The target is a bacterial sulfite reductase.

Target sequence: METAELQDKIFAFVQAAKGKKKLKEKDIINGMSAETGIDKDVVKKAMRGMIDVGRLMYSYGGGASSVEIPSEEYLREKGLIK

Starting binder sequence: GREMLLRRYRREADEYIRQIARLMRLARRLGIRLSSGFKEEEMREDVEDSADSLEALRVLVEGLRRVLEQVAREIEEALNQ

Predicted starting complex, target first:
Amino acid sequence: METAELQDKIFAFVQAAKGKKKLKEKDIINGMSAETGIDKDVVKKAMRGMIDVGRLMYSYGGGASSVEIPSEEYLREKGLIK
Amino acid sequence: GREMLLRRYRREADEYIRQIARLMRLARRLGIRLSSGFKEEEMREDVEDSADSLEALRVLVEGLRRVLEQVAREIEEALNQ
């Protein structure tokens, strides 16, 4: 599976949880590895590549860490959009 | 470089966790209800899981600092009533 295809699946996985539950980094890694059969280290690298380019972000709120789809405000603060 | 920053962020996160836990124990002794969902064991696990990522640790450090400030504010407000 190509990295871009894996990243699209990761995005969909995170999007499906939006507003329902918070996903930690390990939840995404374990869930996508189980769903796709792809090695956890490969999933982790793909996901972190998404964070590097601003498709996903690390977040902290409600006493917990998570990985989420960024808001437009966050993207402007990081200089990733105007 | 990178290893130095990872160790620095790790130390900062650990220090904030210790301070928050201390204030939460104080709040319990004083009968003060806090709004934070902070769980010391869960946060220590998050720090370990993030130990190889500057961005993850940076976000954790910033989040923990905000929790510490909020917990301190809530305790101070309760004591001033």

All structures and binding effects described here are computed predictions, not experimental measurements.

## Candidate 1: Asp46 to Gln

One would expect the Asp46 to Gln variant to bind far more weakly than the starting design. In the binder's second helix, Asp46 rests against target Lys24, forms a salt bridge with it and hydrogen-bonds to target Ser65. With Gln, no reliable binding arrangement emerges. An amide can still hydrogen-bond, so the missing charge or extra length is the likely problem.

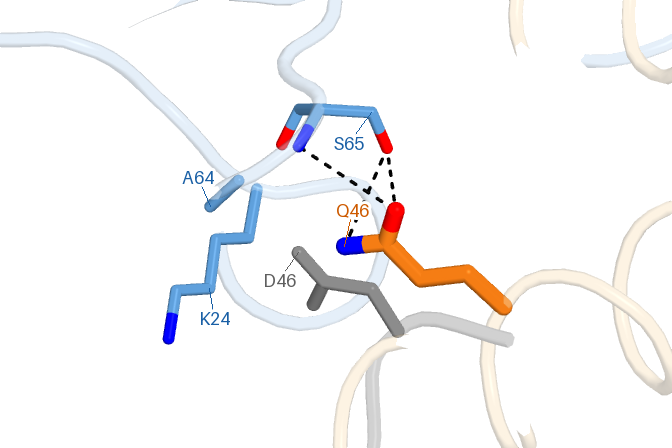
Asp46 to Gln, with the old side chain in gray, the new one in orange, and target Lys24, Ala64 and Ser65 in blue. The close-ups each come from a single predicted structure, whose polar contacts are dashed; only those that persist from model to model count as bonds in the text.

## Candidate 2: Asp52 to Glu

With Asp52 changed to Glu, the interface is predicted to become much weaker. From the loop between the binder's second and third helices, Asp52 forms salt bridges with target Lys44 and Arg48. Glu keeps the charge, yet the binder can no longer be placed with confidence, suggesting that the carboxylate's reach matters.

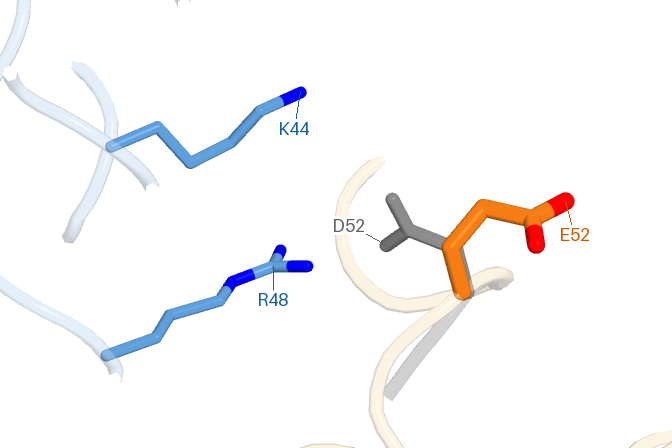
Asp52 to Glu, beside target Lys44 and Arg48.

## Candidate 3: Gly63 to Phe

Gly63 to Phe is a probable impairment, and a large one, to predicted binding. The binder's Gly63, in the third helix, only grazes target Tyr60. An aromatic partner for that tyrosine might seem attractive, but the variant finds no convincing fit, perhaps because the helix passes too close to admit a ring.

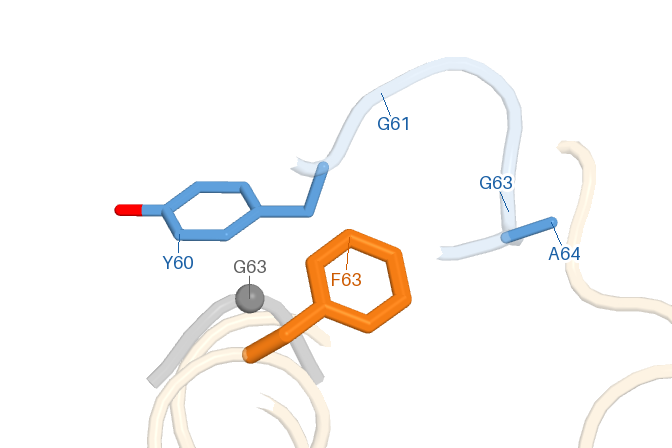
Binder Gly63 to Phe, near target Tyr60, Gly61, Gly63 and Ala64.

## Candidate 4: Val67 to Met

Introducing Val67 to Met raises the binder's predicted affinity, making this the best design so far. In the third helix, Val packs against target Tyr60, whereas Met just brushes target Tyr60 and Gly63. Binder Asp46 gains packing and a backbone hydrogen bond with target Ser65, while binder Glu42 and Met43 lose their contacts with target Lys24 and Tyr60, respectively. The benefit may lie in how the whole binder settles.

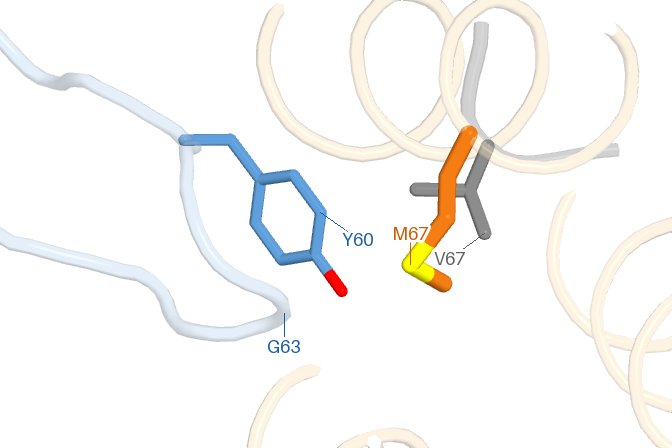
Val67 to Met, with target Tyr60 and Gly63.

## Candidate 5: Asp49 to Glu

Carrying Asp49 to Glu, the modelled complex appears less stable than that of the best design so far. Asp49, in the binder's second helix, makes a salt bridge with target Lys26. Glu keeps the bridge and adds packing against the same lysine, so the contacts do not explain the decline.

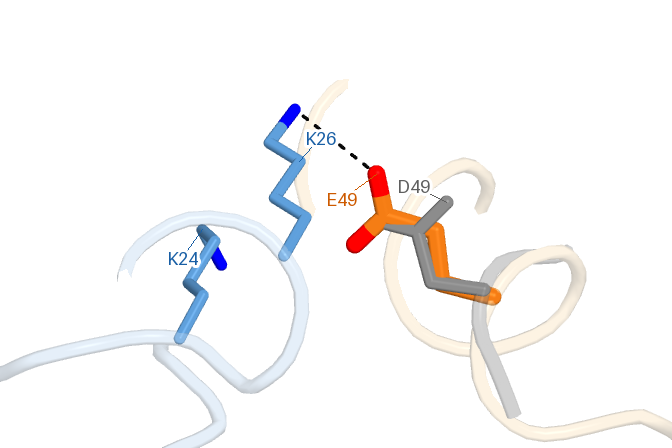
Asp49 to Glu, near target Lys24 and Lys26.

## Candidate 6: Asp49 to Leu

The Asp49 to Leu variant is expected to bind much more weakly than the best design so far. Leu cannot replace the salt bridge to target Lys26, and the binder's placement becomes uncertain. Taken with the Glu result, this suggests a need for both negative charge and a short side chain.

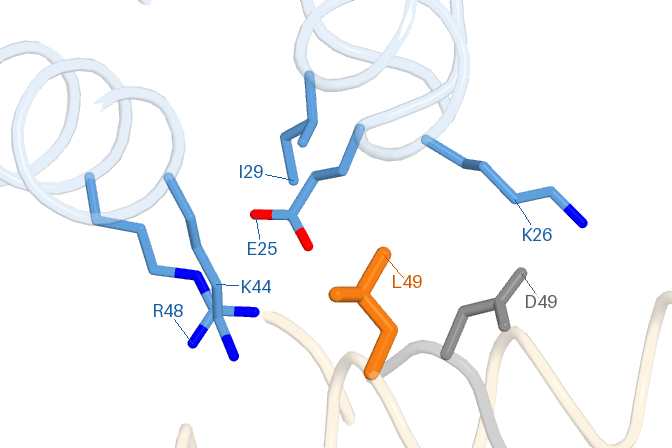
Asp49 to Leu, with target Glu25, Lys26, Ile29, Lys44 and Arg48.

## Candidate 7: Gly63 to Met

With binder Gly63 changed to Met, the computed interface becomes far weaker. Glycine's glancing contact with target Tyr60 gives way to a complex with no dependable geometry. Since a flexible chain fares badly, as the rigid ring does, lack of room is the simplest reading.

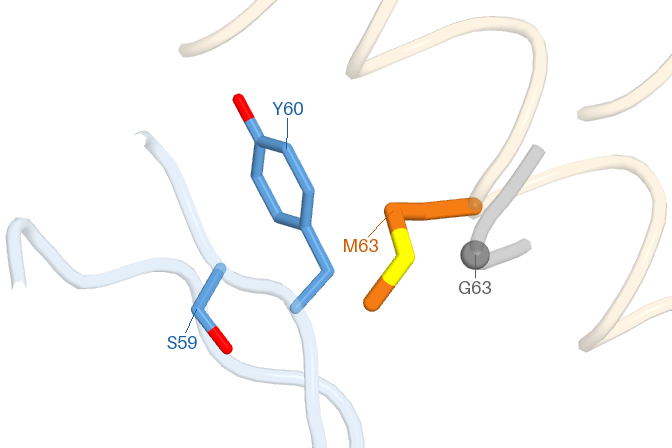
Binder Gly63 to Met, beside target Ser59 and Tyr60.

## Candidate 8: Val59 to Leu

For Val59 to Leu, the prediction is a severe impairment. Val59, in the binder's third helix, lies against Tyr58 and Ser59 of a target strand, while the Leu variant has no well-defined position on the target. Both residues are hydrophobic, so valine's compact, beta-branched shape is probably what suits this surface.

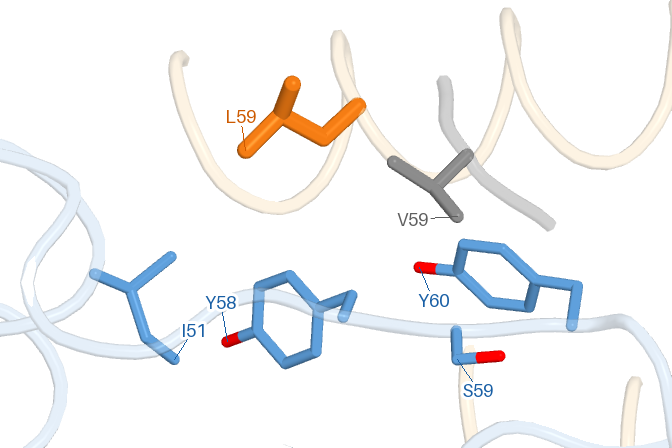
Val59 to Leu, with target Ile51, Tyr58, Ser59 and Tyr60.

## Candidate 9: Ser53 to Gln

Introducing Ser53 to Gln sharply lowers predicted affinity. From the binder's loop, Ser53 makes only faint contact with target Arg48 and Tyr58, and Gln leaves the docking unresolved. Such light contacts hardly explain the loss, though a longer side chain could crowd the interface or disturb the turn.

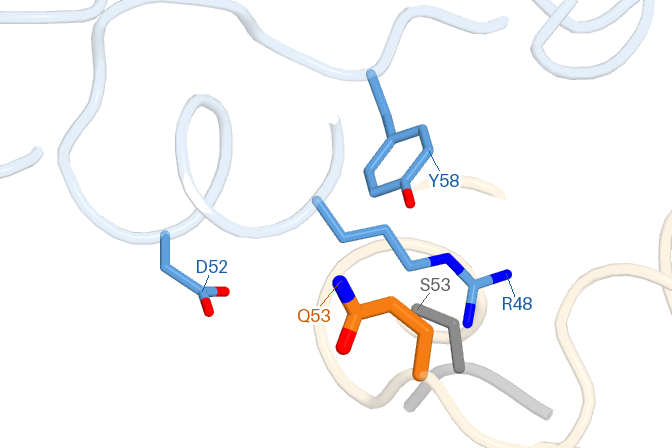
Ser53 to Gln, near the target's Arg48, Asp52 and Tyr58.

## Candidate 10: Leu60 to Met

Carrying Leu60 to Met, the complex is predicted to be more stable, and Met60 joins Met67 in the best design so far. Both Leu and Met press against target Tyr60 from the third helix. Elsewhere, binder Glu42 regains its salt bridge with target Lys24, and binder Met43 now meets target Gly63. The more flexible methionine may preserve the aromatic contact while letting the second helix seat better.

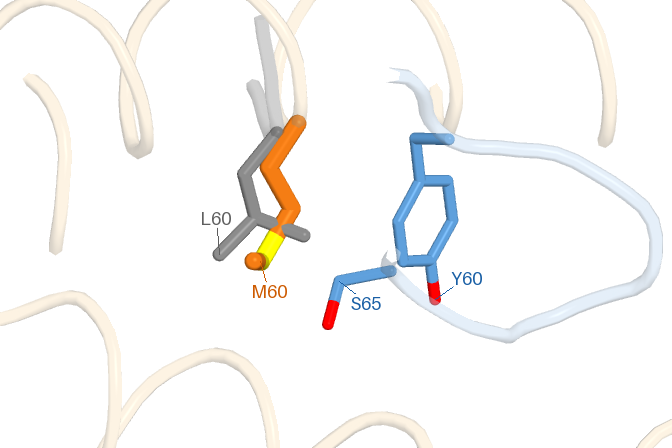
Leu60 to Met, with target Tyr60 and Ser65.

## Candidate 11: Ser50 to Ala

One would expect the Ser50 to Ala variant to bind far less tightly than the best design so far. Ser50, in the binder's second helix, has no consistent target contact, and Ala merely skims target Arg48. The contacts leave this unexplained, although the hydroxyl might help shape the binder near its loop.

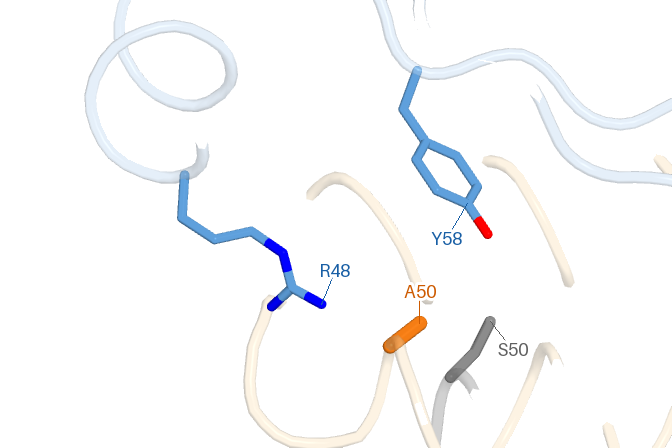
Ser50 to Ala, near target Arg48 and Tyr58.

## Candidate 12: Met43 to Ile

With Met43 changed to Ile, the interface is predicted to weaken greatly. Either side chain reaches from the second helix to target Gly63, but with Ile, binder Phe38 loses its packing against target Gly62, as does binder Met67 against target Gly63. Branching near the backbone may alter how the binder meets this glycine-rich loop.

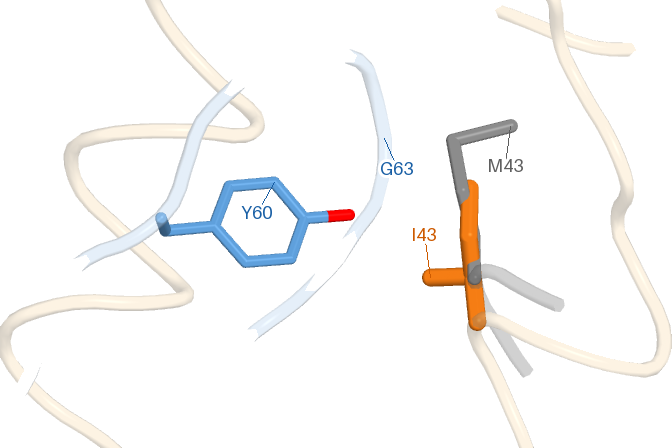
Met43 to Ile, beside target Tyr60 and Gly63.

## Candidate 13: Met67 to Glu

Met67 to Glu is a probable wash for predicted binding, and Met stays. In the best design so far, Met67 rests against target Gly63. Glu hydrogen-bonds to that residue's backbone and to target Tyr60, against which it also packs.

Binder Met43 trades target Gly63 for Tyr60 and Ala64, and binder Asp46 gains packing with target Lys24. However, binder Glu42 loses its bridge to that lysine, and binder Phe38 leaves target Gly62. The gains and losses seem to cancel.

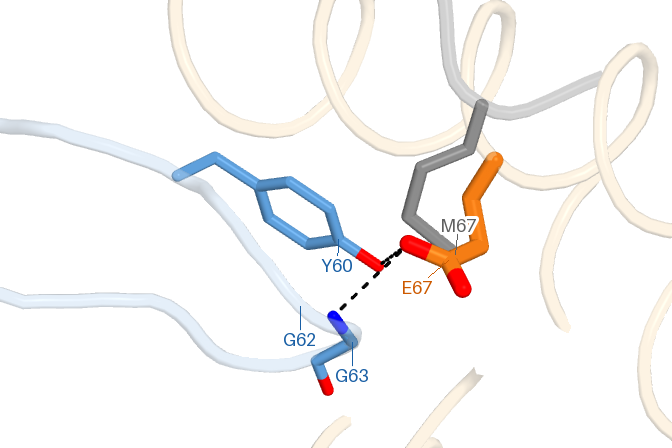
Met67 to Glu, with target Tyr60, Gly62 and Gly63.

## Candidate 14: Leu64 to Met

Introducing Leu64 to Met raises computed affinity, and the mutation is kept alongside Met60 and Met67. This third-helix position lies against target Tyr60 before and after, and the only other change is that binder Phe38 loses its packing with target Gly62. The contacts do not account for the gain, though Met may conform better to the ring.

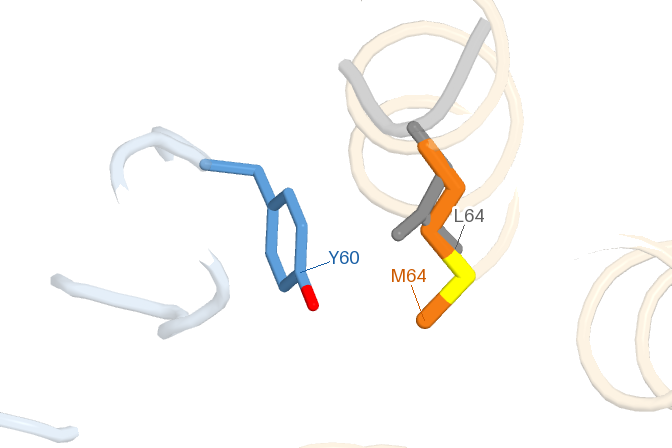
Leu64 to Met, beside target Tyr60.

## Candidate 15: Asp52 to Glu

Carrying Asp52 to Glu, now with the three new methionines, the modelled complex appears less stable than that of the best design so far. The binder loop's salt bridges to target Lys44 and Arg48 fade to marginal contacts. As in candidate 2, the extra methylene probably misplaces the charge.

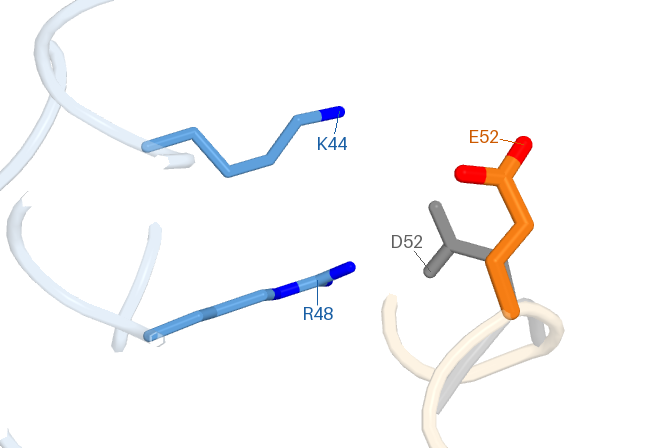
Asp52 to Glu, with target Lys44 and Arg48.

## Candidate 16: Val59 to Tyr

The Val59 to Tyr variant is expected to bind far more weakly than the best design so far. Valine sits against target Tyr58 and Ser59, whereas tyrosine yields no trustworthy complex. Together with the Leu result, this points to a space too tight for larger side chains.

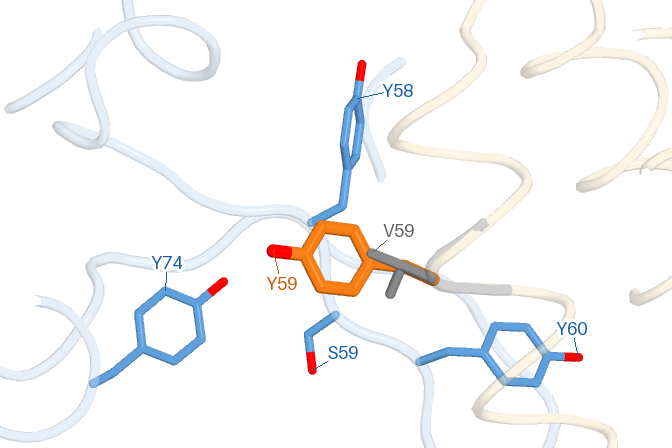
Val59 to Tyr, with the variant superimposed on the earlier design's pose, near target Tyr58, Ser59, Tyr60 and Tyr74.

## Candidate 17: Ala56 to Tyr

With Ala56 changed to Tyr, the predicted interface becomes much weaker. Ala56, in the binder's third helix, nestles against target Tyr58. Tyr keeps that contact, packs against target Glu25 and Ser65, and hydrogen-bonds to the serine. These added contacts do not explain the loss, but accommodating the ring may compromise the surrounding fit.

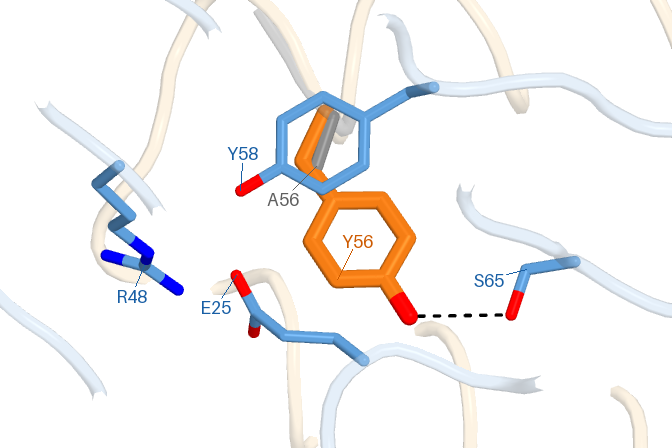
Ala56 to Tyr, with target Glu25, Arg48, Tyr58 and Ser65.

## What the target wants

The best design overall is candidate 14, which combines Leu60 to Met, Leu64 to Met and Val67 to Met. Its interface is confidently modelled, and it is predicted to bind far better than the start.

Final binder sequence: GREMLLRRYRREADEYIRQIARLMRLARRLGIRLSSGFKEEEMREDVEDSADSLEALRVMVEGMRRMLEQVAREIEEALNQ

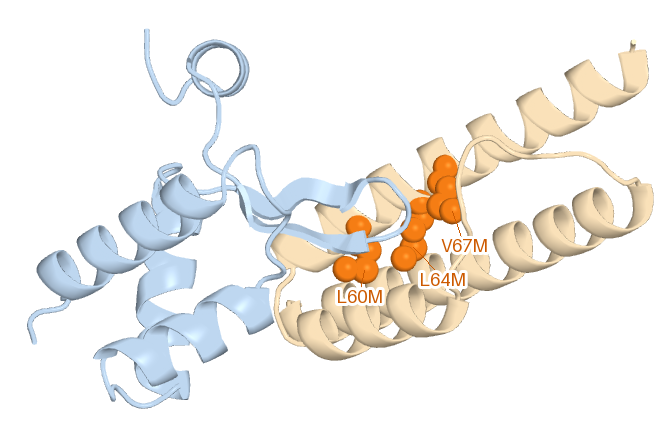
The final complex, with the target in pale blue, the binder in pale orange and side chains that differ from the start as orange spheres.

The predictions favor acidic binder residues facing the target's basic ones: Glu42 and Asp46 at target Lys24, Glu45 and Asp49 at target Lys26, and Asp52 at target Lys44 and Arg48. Binder Asp46 also hydrogen-bonds to the backbone of target Ser65. Aspartate is preferred to every replacement tried at 46, 49 and 52, even glutamate at the latter two.

Along the target strand, they favor small binder residues: Ala56 and Val59 against target Tyr58, and glycine at 63 beside target Tyr60. Long, flexible side chains do best nearby, with binder Met60 and Met64 on target Tyr60, and binder Met43 and Met67 on target Gly63. Glu serves about as well at 67.

The predictions argue against added bulk at binder positions 56, 59 and 63, branched Ile at 43, and casually replacing Ser50 or Ser53, which seem to matter despite having little contact with the target.